Researcher: The target is a bacterial chemotaxis protein: MKEFIEYLTRQIDAGRDDIMALEKDGRQDDADFAKVRTNIYEVCRTVTNALKDRPNAGAGAVKAQLERFRTAWQAALDKAREHGDARNIVVEETKLAALADVAAHFPEADR

The starting binder is a nanobody: QVQLQESGGGLVQAGGSLRLSCAASGSIFDDDWWTWYRQAPGKQREWVATMFGDGEARYASSVEGRFTLSRDNAKNTVYLQMNSLKPEDTAVYYCNLLRDENLYWGQGTQVTVSS

Modelled complex:
């Protein structure tokens, strides 16, 4: 879990730097999507910190919560597509892509 | 949609106490998670404590035994009671709400602990 939290922290720090650079260049739409992506790493770090020491399997509880996020954001994407909501399609796709990256770095059984 | 306002920060001597408040613009729900983070100058934002929807709280090892979360549902407010404060507790403290897979952040309140 320590290495996973460090990875999430690096992504958050990199995201904040990217947002700052994009805003300075006047690229506000790109900055807004970078904020969406960075927020996903923040959410995942919050969940991980809060759950990692709970009795019964902190890693299992974290993984289950991430799967609830995936399900909820997929449903939001499906709804945005149904309504032709182009901006929210990009927002939800951004969230799911970031979550997939988080999941790819999630430790299997205390590696 | 939900707005959070922190208060209760200030200047206090080491060994002192402060109570931070986080007021929500709407009702508190049973599956809300309330988290306090803090950020000292030049450092990364640090997780401090989380209260789960059932009222259970978890604390970072650096504050366990000194800080206590509580809530008052009638006032839509979560509290962080900070006792035995140390200079290393100096930071901006941020309230965070996780609701329906969304994060909401307050603007932060400054806590300064002098030696």
């Amino acid at each position: 879990m320590k290495e996973f939290i460090e990875y999430l922290t690096r992504q958050i720090d990199a995201g904040r730097d990217d947002i700052m650079a994009l805003e300075k260049d006047g690229r506000q739409d790109d900055a807004d999507f970078a904020k969406v992506r960075t927020n996903i790493y923040e959410v995942c770090r919050t969940v991980t910190n809060a759950l990692k020491d709970r009795p019964n399997a902190g890693a299992g509880a974290v993984k289950a919560q991430l799967e609830r996020f995936r399900t909820a954001w997929q449903a939001a994407l499906d709804k945005a597509r149904e309504h032709g909501d182009a901006r929210n399609i990009v927002v939800e796709e951004t969230k799911l892509a970031a979550l997939a990256d988080v999941a790819a770095h999630f430790p299997e059984a205390d590696r | 949609q939900v707005q959070l306002q922190e208060s209760g920060g200030g200047l206090v001597q080491a060994g002192g106490s402060l109570r931070l408040s986080c007021a929500a613009s709407g009702s508190i729900f049973d599956d809300d998670w309330w988290t306090w983070y803090r950020q000292a100058p030049g450092k990364q934002r640090e997780w401090v404590a989380t209260m789960f929807g059932d009222g259970e709280a978890r604390y970072a090892s650096s504050v366990e035994g000194r800080f206590t979360l509580s809530r008052d549902n009638a006032k839509n407010t979560v509290y962080l009671q900070m006792n035995s404060l140390k200079p290393e507790d100096t930071a901006v403290y941020y309230c965070n709400l996780l609701r329906d897979e969304n994060l909401y952040w307050g603007q932060g309140t400054q806590v300064t602990v002098s030696s």

Where do they meet?

Modeller: On a mostly helical surface. With each chain numbered sequentially, not by an antibody scheme, the binder's CDR1, CDR2 and framework cover target T46, V47, A50 and L51, with salt bridges to target R54 and E42. CDR3 reaches target V43, F69, A72 and W73. All structures and outcomes here are computed, and none comes from an experiment.

Researcher: Binder L98, in CDR3, rests against target F69. Does L98W weaken predicted binding?

Modeller: Yes, it does. The variant has no reliable pose, so I can't describe new contacts. The indole may be too bulky here.

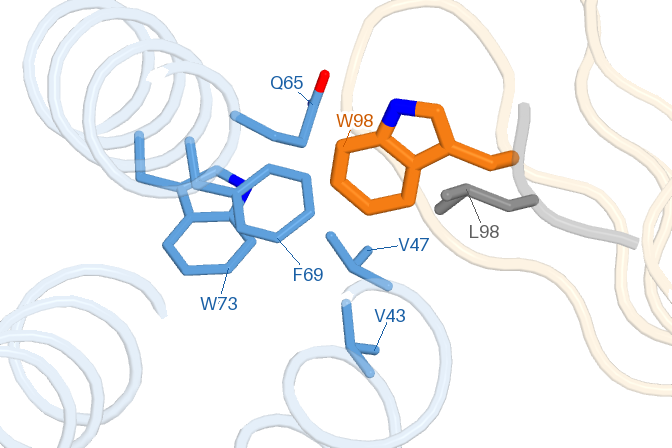
L98W near target V43, V47, F69 and W73, with the old side chain gray, the new one orange and target residues blue. In every panel, a dashed line is a polar contact in that particular model; the discussion ignores those that don't recur across predictions.

Researcher: Binder L103, also in CDR3, lies against target E42 and V43. Is L103I bad news for binding?

Modeller: No, the prediction is about neutral. Isoleucine keeps V43 and lets go of E42, so that contact seems dispensable. The starting sequence remains our working design, the best so far.

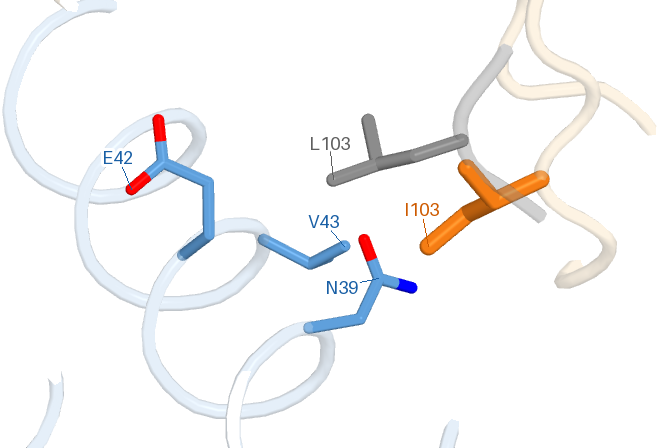
L103I beside target N39, E42 and V43.

Researcher: If L98D replaced the binder's leucine next to target F69, would the complex be more or less stable?

Modeller: Less stable, by prediction, and its pose is uncertain. Putting a carboxylate in nonpolar surroundings probably costs hydration with little in return.

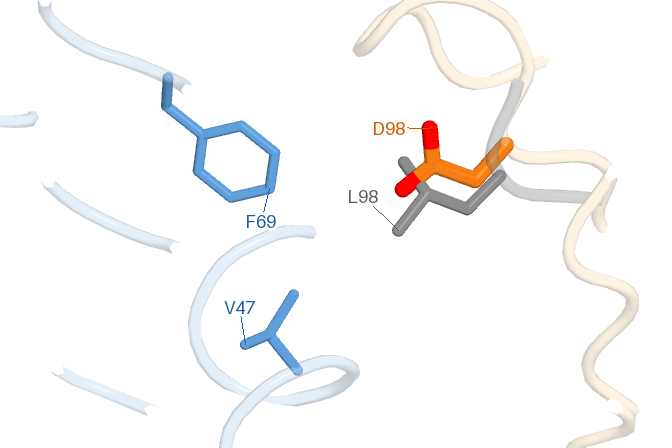
L98D with target V47 and F69.

Researcher: Binder R99, in CDR3, has no consistent contact with the target. What's R99K likely to do to binding?

Modeller: Likely nothing. Lysine keeps the positive charge and finds no lasting partner either. We keep arginine.

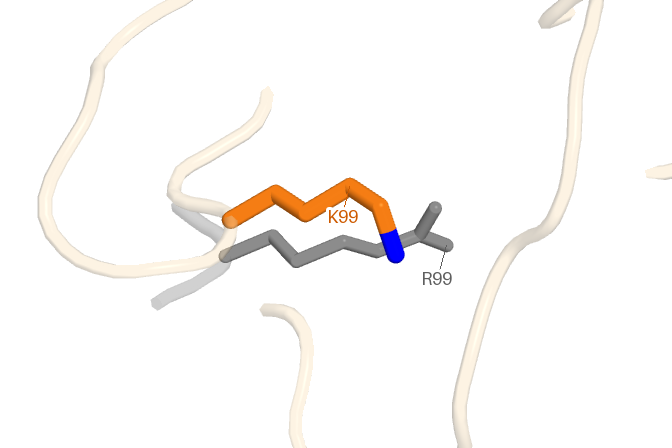
R99K, with no target residue close enough to draw.

Researcher: Binder N102, in CDR3, only grazes target K95. Does N102W favour binding or disfavour it?

Modeller: The prediction favours it strongly, and this becomes the working design. Tryptophan settles against target V36, N39 and K95, and the backbone of binder L103 gains a hydrogen bond to N39. The broad ring probably covers surface that asparagine leaves bare and steadies the loop.

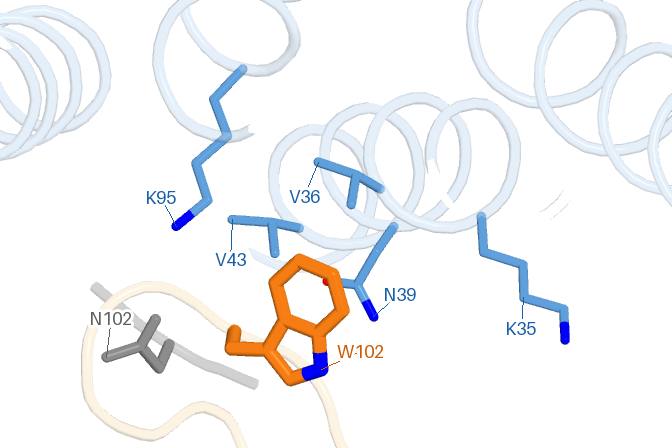
N102W among target K35, V36, N39, V43 and K95.

Researcher: Does W102L, replacing that ring against target V36, N39 and K95, weaken binding?

Modeller: Yes, the predicted loss is large. Leucine holds no stable contact. The backbone bond from binder L103 to target N39 disappears, as does binder W105's contact with target E42. Hydrophobicity alone seems insufficient without the ring's reach and flat face.

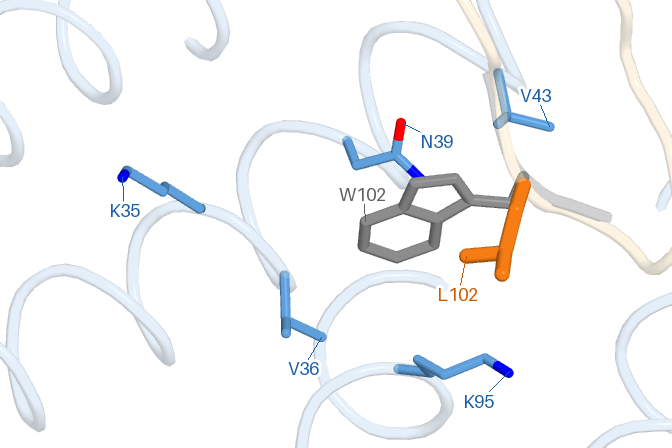
W102L near target V36, N39 and K95.

Researcher: In the working design, binder L98 now sits against target V43. Is L98V bad news?

Modeller: Yes, predicted binding suffers. Valine only brushes target V43 and T46, and is probably too short to fill the space.

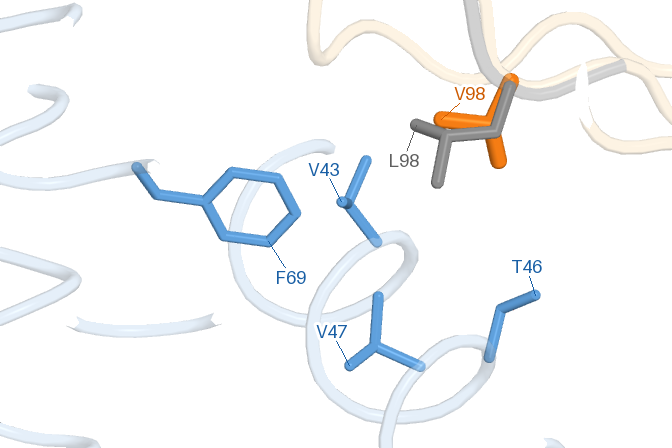
L98V with target V43, T46, V47 and F69.

Researcher: Binder T50, in CDR2, contacts target A50. With T50I, would the complex be more or less stable?

Modeller: Far less stable, in the model. Isoleucine still meets A50, but binder L103 loses target V43. Extra bulk might shift how the binder sits, though the local contacts don't explain so large a drop.

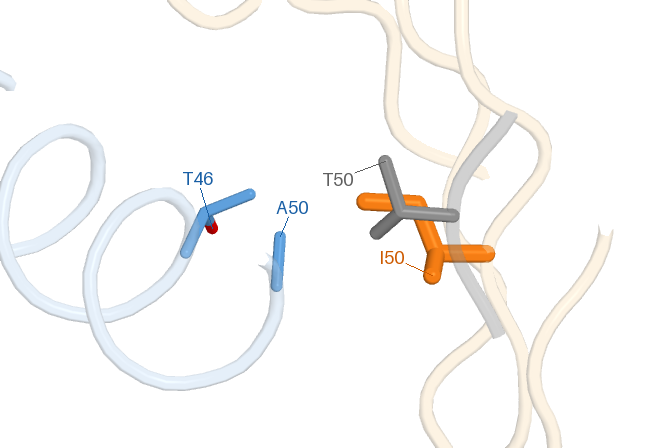
T50I beside target T46 and A50.

Researcher: Binder L103 touches target E42 and V43, and its backbone bonds to N39. What's L103R likely to do?

Modeller: Likely diminish binding greatly. Arginine makes no salt bridge with E42 and only skims N39. Binder E101 loses target F69 and binder W102 loses target V36, while binder Y37 and R58 gain contacts with target T46 and D53. The long, charged side chain seems to unseat CDR3.

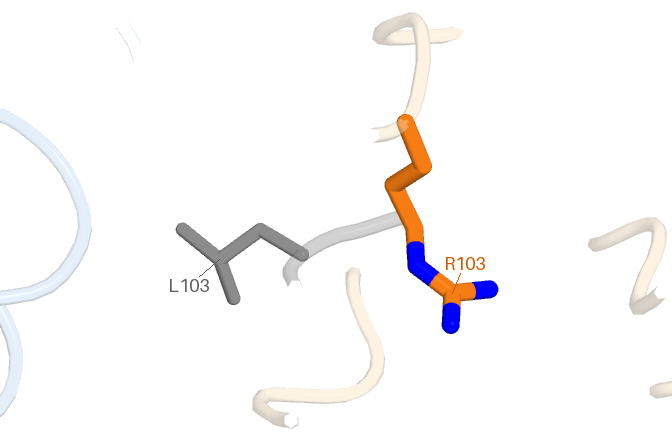
L103R, with the old binder laid onto the new pose and no target residue close enough to draw.

Researcher: Binder F52, in CDR2, lies across target A50, L51 and R54. Does F52R favour binding or disfavour it?

Modeller: The prediction disfavours it heavily and offers no dependable pose. Plausibly the nonpolar patch misses its aromatic cover, and the new positive charge repels R54.

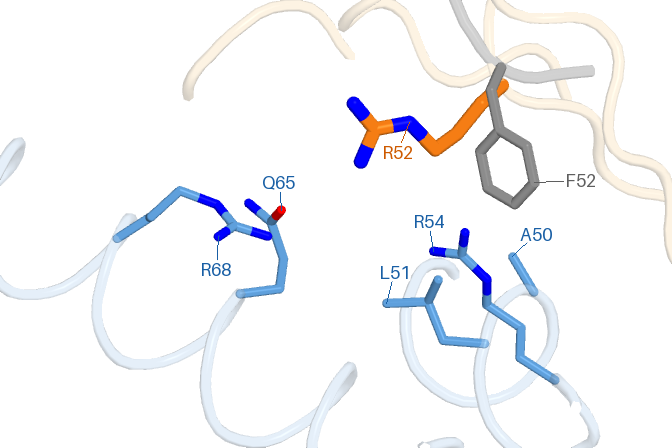
F52R near target A50, L51, R54 and R68.

Researcher: Binder T35, in CDR1, nestles against target T46. Does T35N weaken binding?

Modeller: Yes, sharply, according to the prediction. Asparagine hardly reaches T46. Threonine's compact, branched shape may fit better, although that contact alone doesn't account for the size of the loss.

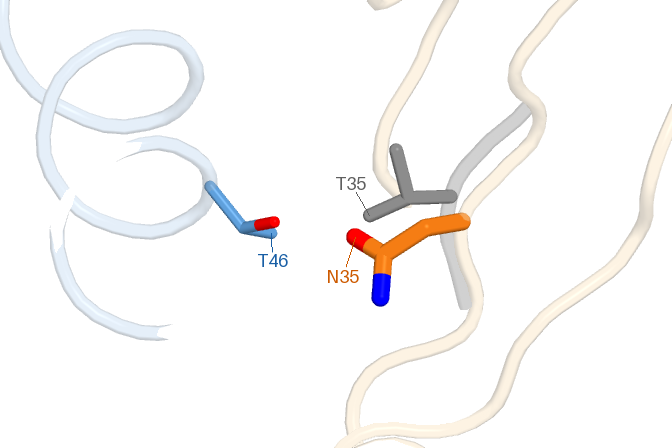
T35N next to target T46.

Researcher: Is L98M bad news, given that the binder's leucine leans on target V43?

Modeller: Yes, modelled binding falls. Methionine touches target V43 and V47, binder Q44 meets target T9, and binder E101 gains a salt bridge to target K95. But binder W102 loses target V36 and N39, and binder W33 loses target Q65. Disturbing W102 may outweigh the gains.

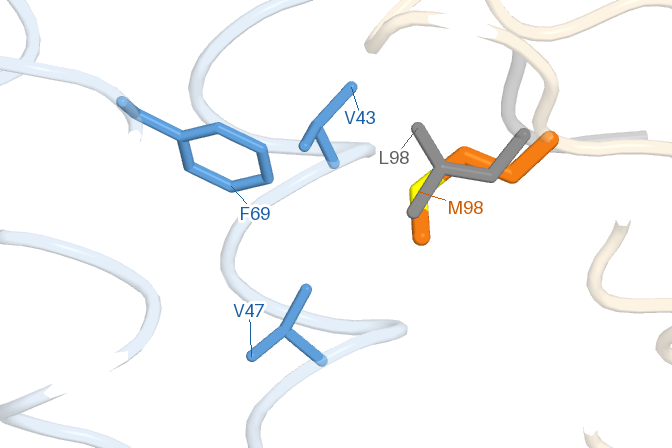
L98M with target V43, V47 and F69.

Researcher: Binder E101, in CDR3, lies against target F69 and W73. Would E101D make the complex more or less stable?

Modeller: Less stable, as computed. Aspartate keeps contact with W73, hydrogen bonds to it and forms a salt bridge with target K95, and a backbone hydrogen bond links it to target N39. Yet it loses F69. Those polar gains apparently don't make up for uncovering that ring.

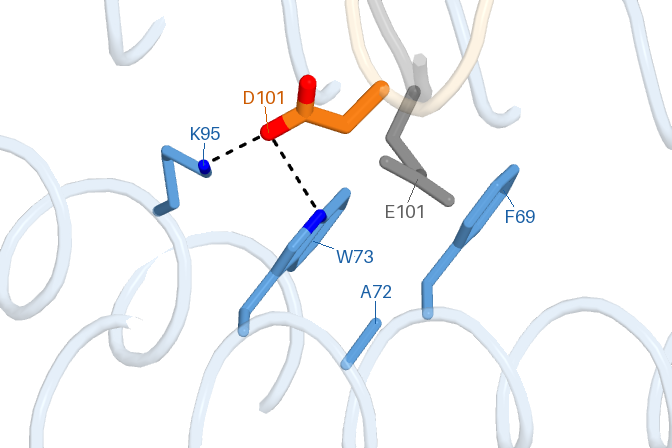
E101D among target F69, A72, W73 and K95.

Researcher: What's E101M likely to do, replacing the same glutamate against target F69 and W73?

Modeller: Likely enhance binding, so it joins the working design. Methionine spans target F69, A72 and W73, and probably suits this nonpolar patch by offering glutamate's reach without its charge. Binder W105 also gains a hydrogen bond to target E42, binder Q44 meets target T9, and binder W33 trades target Q65 for A50.

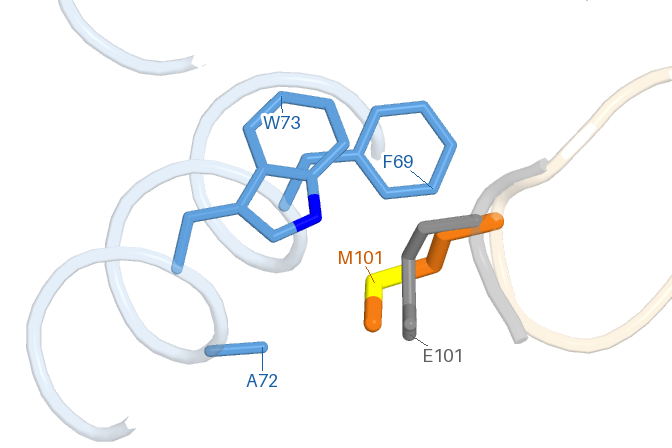
E101M beside target F69, A72 and W73.

Researcher: Binder L103 still contacts target E42 and V43, with its backbone bonded to N39. Does L103T favour binding or disfavour it?

Modeller: Favours it, the prediction says, and we carry it forward. Threonine keeps V43 and the backbone bond, and adds a side-chain hydrogen bond to N39. Similarly branched isoleucine was neutral in the starting design, so the hydroxyl may be what helps. Elsewhere, binder Y37 meets target R45 and binder Q44 bonds to target D13, while binder T35 leaves target T46.

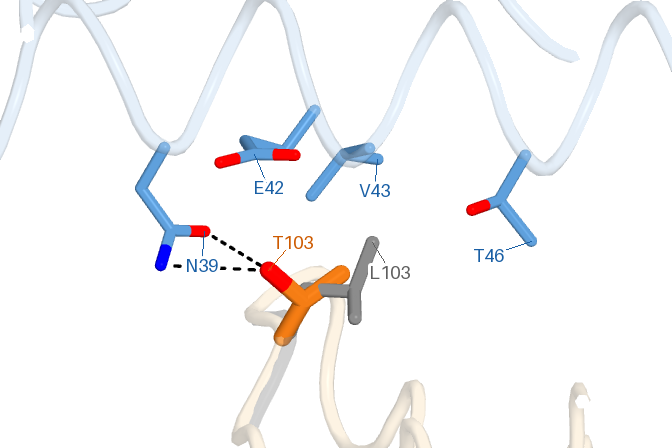
L103T with target N39, E42, V43 and T46.

Researcher: Binder W102 now covers target V36 and N39. Does W102S weaken binding?

Modeller: Yes, the expected drop is large. Serine makes only glancing contact with target N39 and V43. Binder T35 regains target T46, but binder Y37 loses target R45. Like asparagine and leucine, serine seems too small to do the ring's job.

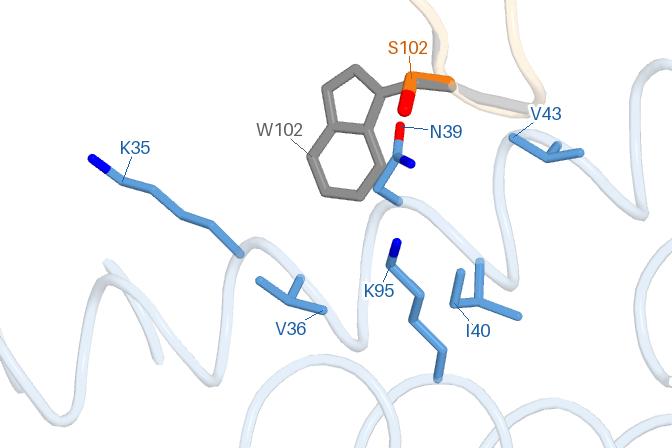
W102S near target V36, N39, V43 and K95.

Researcher: Binder L98 remains against target V43. Is L98Y bad news for binding?

Modeller: Yes, predicted binding suffers badly. Tyrosine reaches target V43, V47 and F69, and binder W102 regains target K95, so the contacts don't explain the loss. Crowding, or a hydroxyl without a partner, could be responsible.

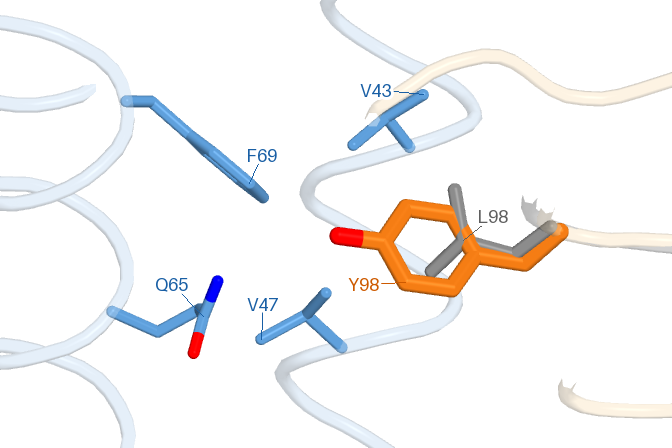
L98Y among target V43, V47, Q65 and F69.

Researcher: Which design comes out best overall?

Modeller: The working design with N102W, E101M and L103T. It is predicted to bind far better than the start, and its interface is modelled with confidence.

Its sequence is: QVQLQESGGGLVQAGGSLRLSCAASGSIFDDDWWTWYRQAPGKQREWVATMFGDGEARYASSVEGRFTLSRDNAKNTVYLQMNSLKPEDTAVYYCNLLRDMWTYWGQGTQVTVSS

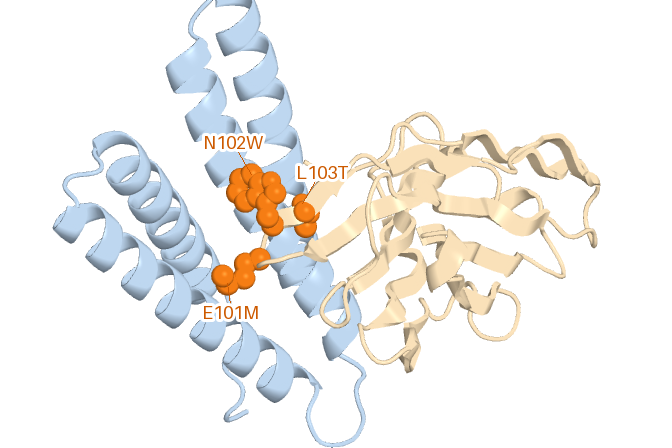
The whole final complex, with the target pale blue, the binder pale orange and side chains that differ from the start as orange spheres.

Researcher: So what does this target want from a binder?

Modeller: The predictions favour a closely fitted CDR3. Above all, they favour tryptophan at 102, with its broad face over target V36 and N39. Position 101 does best with a long, uncharged side chain, methionine, against target F69, A72 and W73. At 103, small, polar threonine can hydrogen bond to target N39 while touching V43. At 98, leucine beats every substitute tried, whether smaller, more flexible, aromatic or acidic.

Outside that loop, they favour keeping binder F52 over target A50 and L51, and threonine at binder 35 and 50. Binder W33 and W47 also cover the area around target A50, while binder Y37, Q44 and E56 make polar links to target T46, D13 and R54, respectively, though no variant tests these five.

They argue against shrinking binder 102, adding bulk at 50 or 98, and introducing charge beside nonpolar patches, as with aspartate at 98 or arginine at 52 or 103. Extra contacts alone are no guide: in these predictions, a swap needs to suit its own patch and leave its neighbours seated.